# A nanobody against cytidine deaminase

An aspartate near the start of cytidine deaminase sits on a helix, ringed by aliphatic, aromatic and charged side chains from the starting nanobody. The interface continues along that helix and onto a neighbouring strand.

Target: MATTDLIELAIETSKQAYVPYSHFPVGAVLVAKDGNIYTGVNIENASYPLTNCGERTAIFKAVSEGQREFSELIVYGQTEKPISPCGACRQVMVEFFEQDLKVTLVAKDKSTVEMTVGELLPYSFTDLN

Starting nanobody: QVQLQESGGGLVQAGGSLRLSCAASGTDFIVDLMGWYRQAPGKEREFVATIFNRGDANYADSVKGRFTISRDNAKNTVYLQMNSLKPEDTAVYYCAVIILFRNPSGTYRRYWGQGTQVTVSS

The two are predicted to dock like this:
Amino acid sequence: MATTDLIELAIETSKQAYVPYSHFPVGAVLVAKDGNIYTGVNIENASYPLTNCGERTAIFKAVSEGQREFSELIVYGQTEKPISPCGACRQVMVEFFEQDLKVTLVAKDKSTVEMTVGELLPYSFTDLN
Amino acid sequence: QVQLQESGGGLVQAGGSLRLSCAASGTDFIVDLMGWYRQAPGKEREFVATIFNRGDANYADSVKGRFTISRDNAKNTVYLQMNSLKPEDTAVYYCAVIILFRNPSGTYRRYWGQGTQVTVSS
């Protein structure tokens, strides 16, 4: 698959996760349309609502540098089946990503599922009015 | 800027060997991940092998035991030693690199080579 190097980067990235409470590292790789690549890991907090997932870490890093257009996201976790992003991360994806953006979800054994952002959060909350 | 220069392709009989190389040149970067992909006519580009800066390598099942990836970090060059070649290995082989640029966020970019033809006759 043409994304194998990005998957390997996500796996390597996950080793930097700060996960003293769950012991469950997640690595994310976000590709912007200009070709820049942003990595993120989950960063846990003792007050668990303050925990930041790997996907959001990558997204906020990219957005804080001015990126607004993205082409794909890779998410890796040491799960038996391809990792499932949490609902908060799916809502953040919808805020910044086109509905058809490809998300590759990667399991411990490197098996994958590809989904679009729209498939991850169907009929999403995107309009306050 | 980053430039990739591939070499080593050609025509070889089945059972033969080829060695591909790809050198990354430019300024102010670290080549984190290097690898090879291939594309046969009418097929999608597929993974062949990757190698991290520190030497961890991964291979597609179809090439394990026949192909060896290696890198020379001083030259920013990746090699693919291709042994026991088969007609189904016939493809355009693409170098791919992921480069870490020195900036506050540690941004990466992926670069592709132009490709080199490998043809294995039966």
């Amino acid at each position: 698959m043409a994304t194998t190097d990005l998957i390997e980067l996500a796996i390597e990235t996950s080793k930097q996760a700060y996960v003293p409470y769950s012991h469950f590292p997640v690595g994310a790789v976000l590709v912007a349309k200009d070709g820049n690549i942003y990595t993120g890991v989950n960063i846990e907090n003792a007050s668990y609502p303050l925990t930041n997932c790997g996907e959001r870490t990558a997204i906020f890093k990219a957005v804080s540098e001015g990126q607004r257009e993205f082409s794909e996201l890779i998410v890796y976790g040491q799960t038996e089946k391809p990792i499932s992003p949490c609902g908060a991360c799916r809502q953040v994806m919808v805020e910044f990503f086109e509905q058809d953006l490809k998300v590759t979800l990667v399991a411990k054994d490197k098996s994958t599922v590809e989904m679009t952002v729209g498939e991850l959060l169907p009929y999403s909350f995107t309009d306050l009015n | 800027q980053v430039q990739l220069q591939e070499s080593g392709g050609g025509l070889v009989q089945a059972g033969g060997s080829l060695r591909l190389s790809c050198a990354a040149s430019g300024t102010d970067f670290i080549v984190d991940l290097m690898g090879w992909y291939r594309q046969a006519p009418g097929k999608e580009r597929e993974f062949v092998a990757t190698i991290f800066n520190r030497g961890d390598a991964n291979y597609a099942d179809s090439v394990k035991g026949r192909f060896t990836i290696s890198r020379d970090n001083a030259k920013n060059t990746v090699y693919l030693q291709m042994n026991s070649l088969k007609p189904e290995d016939t493809a355009v082989y693409y170098c791919a690199v992921i480069i870490l640029f020195r900036n506050p966020s540690g941004t990466y970019r992926r670069y592709w080579g132009q490709g080199t033809q490998v043809t294995v006759s039966s």

All structures and binding effects here are computed and would need confirming by experiment. Numbering is sequential along each chain, with no antibody scheme. Edits always refer to the binder, and each candidate is built from, and compared with, the best design so far.

## CDR3 and the target's first helix

Q: Is S105R + R110F likely to make the binder stickier?

A: No, likely far less sticky, so neither edit stays. Binder S105 hydrogen-bonds to target E65, while R110 salt-bridges to target D5, hydrogen-bonds to the A2 backbone and rests against L6. The candidate has no reliable pose. Phenylalanine cannot replace that charge pairing, though either edit could be responsible.

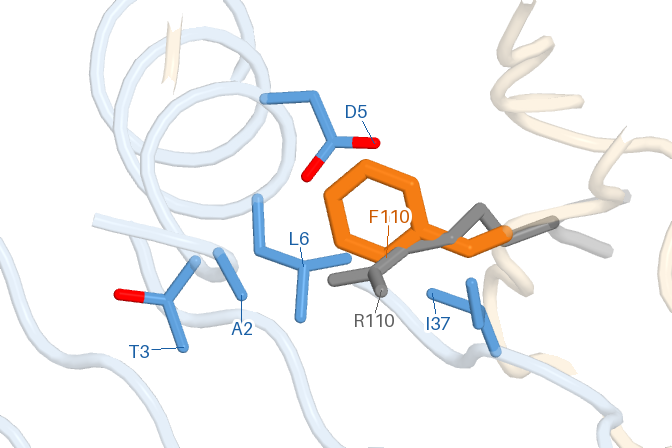
R110F overlaid on the earlier pose near target A2, D5 and L6, with the old side chain gray, the new one orange and target residues blue. In every panel, a dashed line is a polar contact in that particular model; the text goes by what most predictions agree on, which may be fewer bonds.

Q: Would you expect A96I to help the binder engage the target?

A: Yes, it should help, and it is carried forward. Both side chains only graze target D5, but binder W112 now meets target A2. The larger nonpolar residue may settle the base of CDR3, an indirect effect.

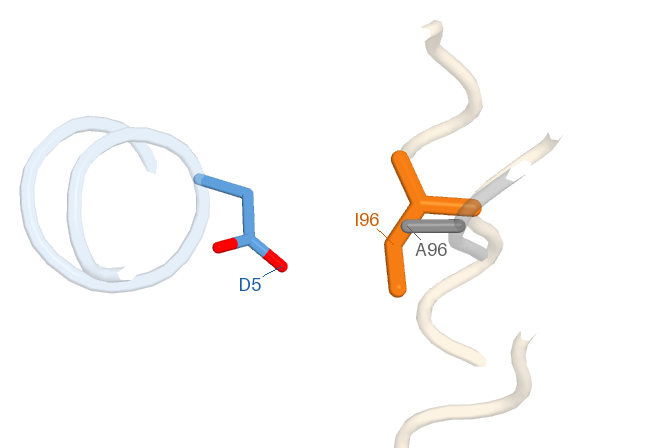
A96I beside target D5.

Q: Would swapping in Y108S + R110K improve our hit?

A: No, a large setback is predicted, and we decline it. Binder Y108 lies against target L9, I37 and T39 and pairs its backbone with I37. Serine lacks that ring, and lysine keeps R110's charge without its forked hydrogen-bonding tip. No convincing pose emerges, so the two effects remain entangled.

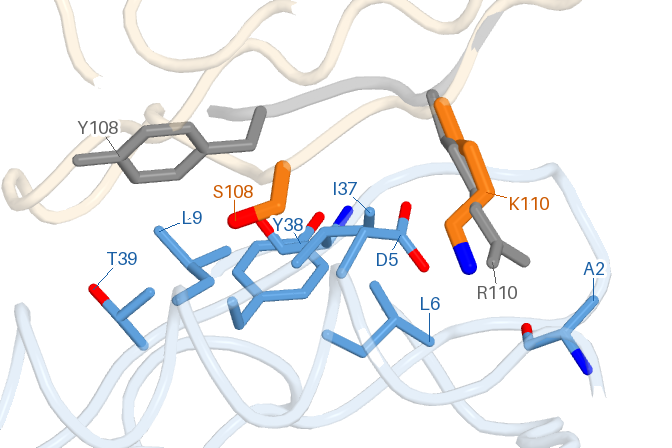
Y108S + R110K overlaid on the earlier pose near target D5, L9, I37 and T39.

Q: True or false: F52A + I98V weakens predicted binding.

A: True, and the pair is dropped. In CDR2, F52 covers target E8 and E12, which alanine no longer steadily touches. In CDR3, valine only brushes target D5 and L9, where isoleucine packs. Nearby contacts rearrange, but both edits shrink side chains, plausibly leaving the helix less covered.

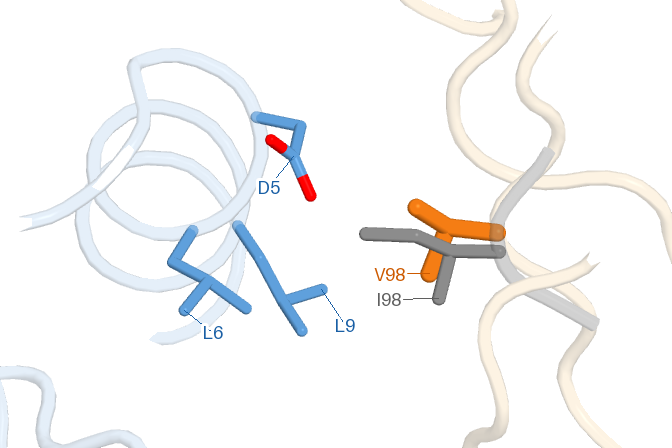
I98V beside target D5, L6 and L9.

Q: Is T50H likely to make the binder stickier?

A: No, likely less sticky, so threonine stays. This CDR2 position trades contact with target D5 for T4 and E8, and binder N58 stops packing against E8. The bulkier ring may displace its neighbours.

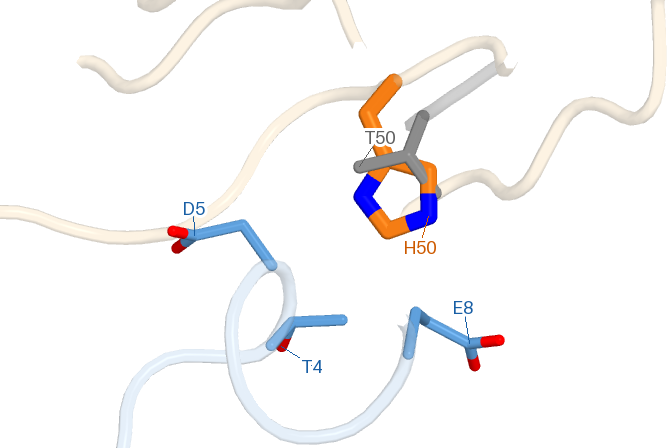
T50H among target T4, D5 and E8.

Q: Would you expect I96T to help engagement?

A: No, it should hinder it, and isoleucine stays. Either residue scarcely reaches target D5, so contacts do not explain this. Since isoleucine also beats alanine, nonpolar bulk may matter here.

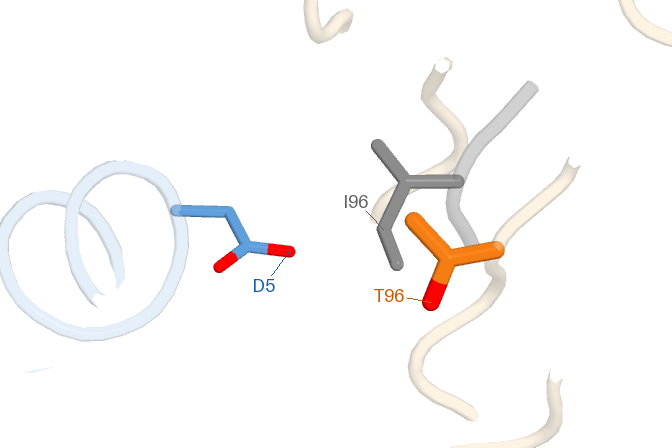
I96T beside target D5.

## CDR2 and the target's strand

Q: Would swapping in F52H + T107Q improve our hit?

A: No, the prediction is a setback, so neither is kept. Histidine at 52 retains target E12 but loses E8. Glutamine at CDR3 position 107 gains a hydrogen bond to target N36 but gives up threonine's packing on Y38. Lost packing at either spot may outweigh the new bond.

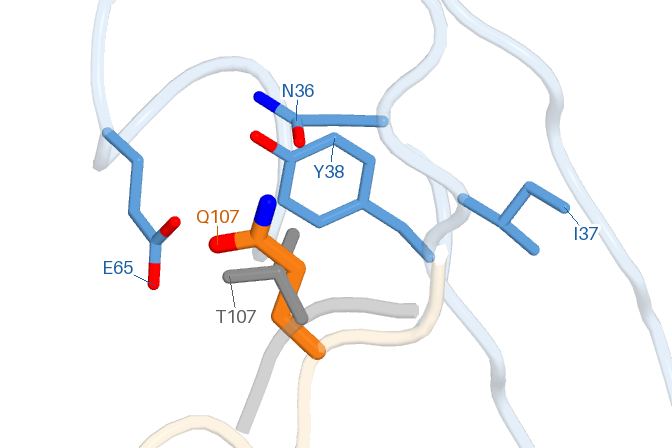
T107Q near target N36, I37 and Y38.

Q: True or false: D56E weakens predicted binding.

A: False; it barely shifts, and D56 stays. The longer CDR2 side chain forms a salt bridge with target K15 but remains near the like-charged E12, and binder W112 loses target A2. The gain and loss may cancel.

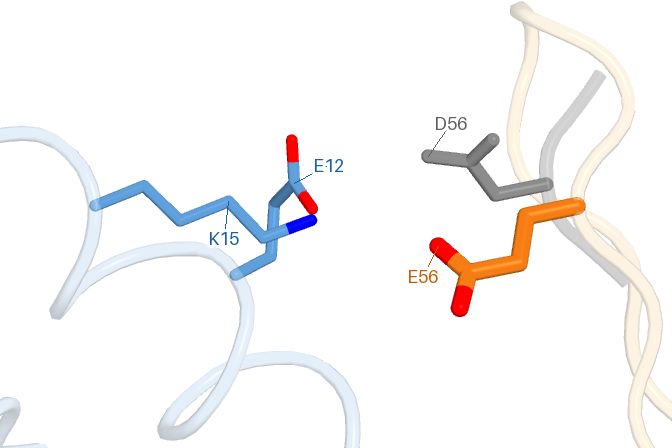
D56E near target E12 and K15.

Q: Is T50K + D56E likely to make the binder stickier?

A: No, likely far less sticky, and it is discarded without a credible pose. D56E alone is about neutral, which implicates the lysine. Its charge might seem to suit target D5, but, as with histidine, there may be too little room where threonine sits.

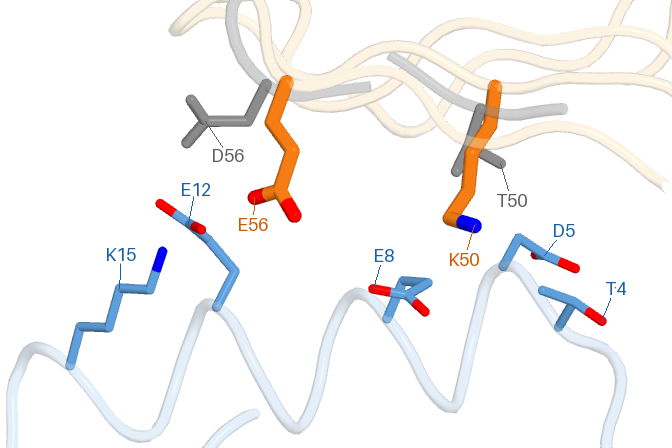
T50K + D56E near target D5, E8, E12 and K15.

Q: Would you expect N58G to help engagement?

A: No, it should hinder it, so N58 stays. This CDR2 asparagine hydrogen-bonds to and packs against target E8, whereas glycine holds no lasting contact. Binder L33 also loses target D5, and W112 loses A2, suggesting a wider loosening.

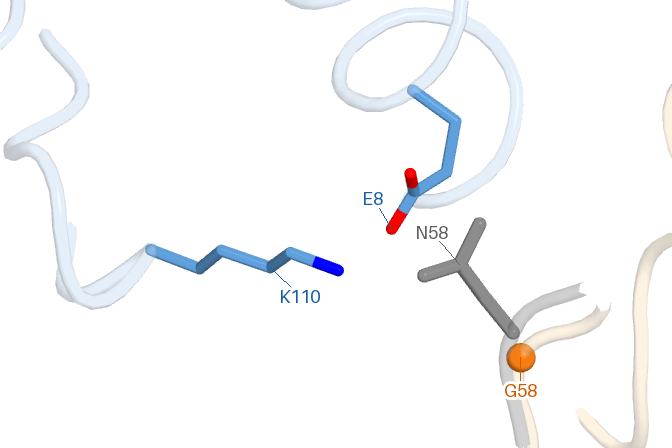
N58G near target E8 and K110.

Q: Would swapping in N58H improve our hit?

A: No, a large setback is predicted, and N58 stays again. The modelled pose becomes uncertain. Histidine can donate hydrogen bonds, but with glycine also failing, asparagine's particular size and geometry seem to suit target E8.

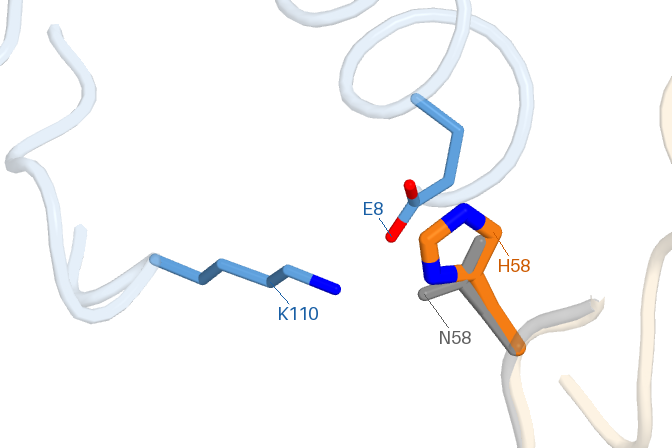
N58H overlaid on the earlier pose near target E8 and K110.

Q: True or false: R109L weakens predicted binding.

A: True, severely, so it is rejected. Binder R109, in CDR3, hydrogen-bonds to target N36 and the D34 backbone while lying against G35 and N36. Leucine's side chain cannot make those bonds, which may explain why no dependable pose is found.

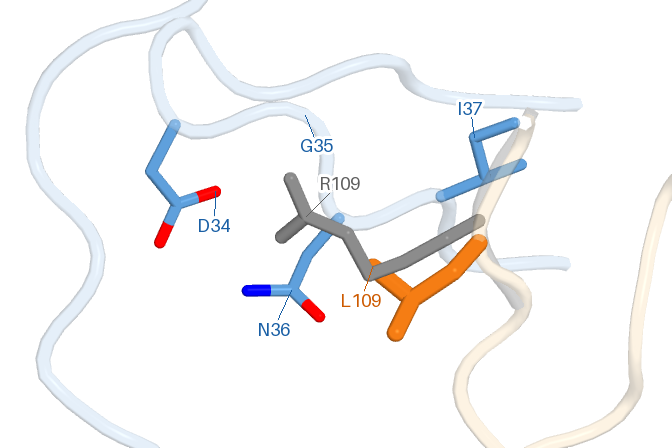
R109L beside target D34, G35 and N36.

## The CDR loops around the helix face

Q: Is I98Y + S105A likely to make the binder stickier?

A: Yes, likely stickier, and both edits are carried forward. Tyrosine keeps isoleucine's contacts with target D5 and L9, extends to L6 and I37, and hydrogen-bonds to D5. Its ring and hydroxyl appear to suit a greasy patch beside an acid. At binder 105, serine only skims target E65 by now, while alanine nestles against Y38, K61 and E65 and bonds to K61 through its backbone. Either edit, or both, could supply the gain.

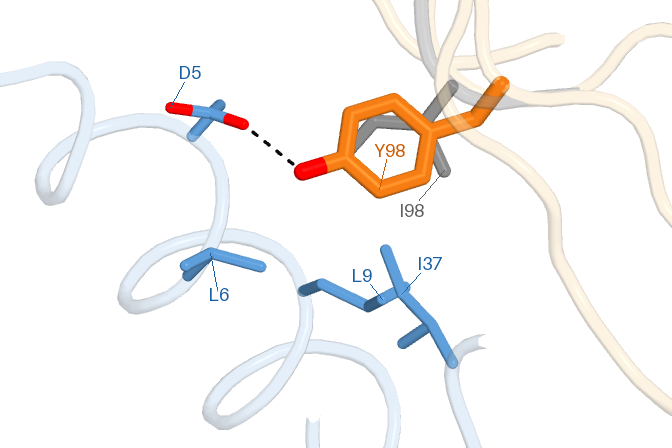
I98Y among target D5, L6, L9 and I37.

Q: Would you expect Y98R to help engagement?

A: No, it should hinder it badly, so tyrosine stays. No trustworthy pose remains. Arginine could in principle pair with target D5, but probably at the cost of placing a charge against the nonpolar L6, L9 and I37.

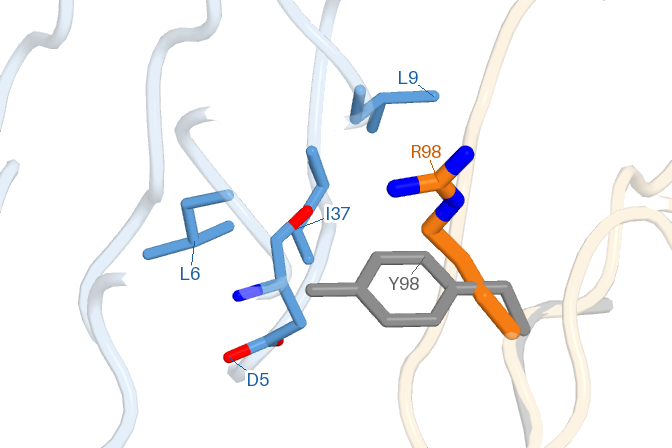
Y98R overlaid on the earlier pose near target D5, L6, L9 and I37.

Q: Would swapping in F29D improve our hit?

A: Yes, an improvement is predicted, and we adopt it. Neither residue at this CDR1 position steadily touches the target, so the contacts offer no explanation.

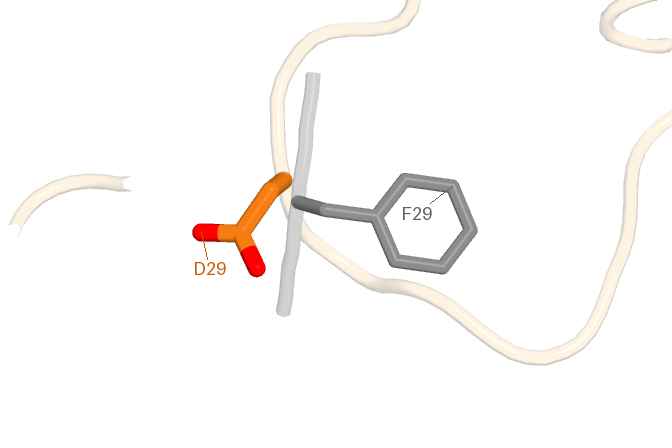
F29D, with no target residue close enough to draw.

Q: True or false: R54H weakens predicted binding.

A: False; it hardly moves, and R54 stays. At this CDR2 position, a hydrogen bond replaces the salt bridge to target E12, and packing on E12 persists. A polar partner seems sufficient without a full charge.

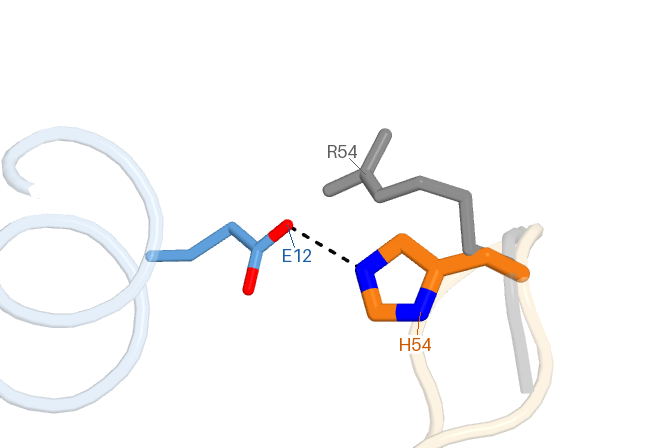
R54H beside target E12.

Q: Is Y98I + A105Y likely to make the binder stickier?

A: No, likely less sticky, so both are dropped. Isoleucine gives up target L6, I37 and the hydrogen bond to D5. Tyrosine at 105 touches only target E65, losing alanine's packing on Y38 and K61 and its backbone bonds to K61 and E65. Both losses plausibly contribute.

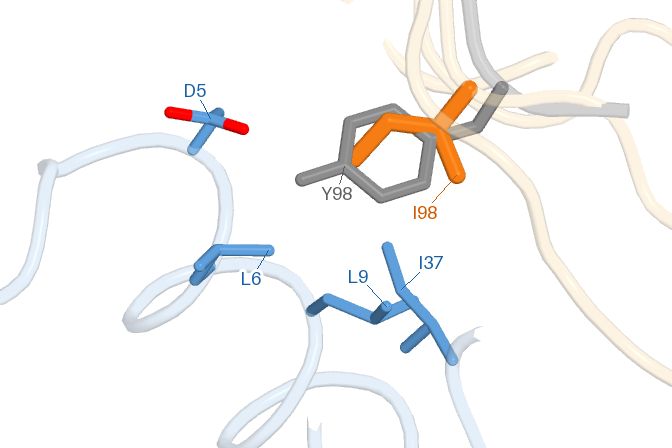
Y98I among target D5, L6, L9 and I37.

## The whole interface

The best design overall carries F29D + A96I + I98Y + S105A. It is predicted to bind far better than the start, with a confidently modelled interface.

Final nanobody: QVQLQESGGGLVQAGGSLRLSCAASGTDDIVDLMGWYRQAPGKEREFVATIFNRGDANYADSVKGRFTISRDNAKNTVYLQMNSLKPEDTAVYYCIVYILFRNPAGTYRRYWGQGTQVTVSS

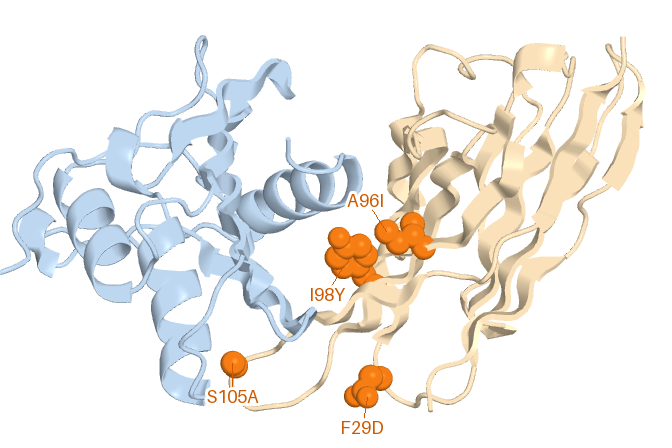
The final complex, with the target pale blue, the binder pale orange and side chains that differ from the start as orange spheres.

The predictions favor surrounding target D5 with polar partners, namely binder Y37, Y98 and R110, while aromatic rings at 98 and 108 cover target L9 and I37. Along the helix, they favor binder F52 over target E8 and E12, asparagine at 58 bonding to E8, and arginine or histidine at 54 facing E12. Near the target's strand, they favor binder R109 bonding to D34 and N36, with a small residue at 105 against Y38, K61 and E65. Isoleucine at binder 96 and aspartate at 29 seem to help indirectly.

The predictions discourage bulk at binder 50, glycine or histidine at 58, arginine at 98 and leucine at 109. Positions 52, 107, 108 and 110 change only in paired edits, so the case for preserving each is less direct.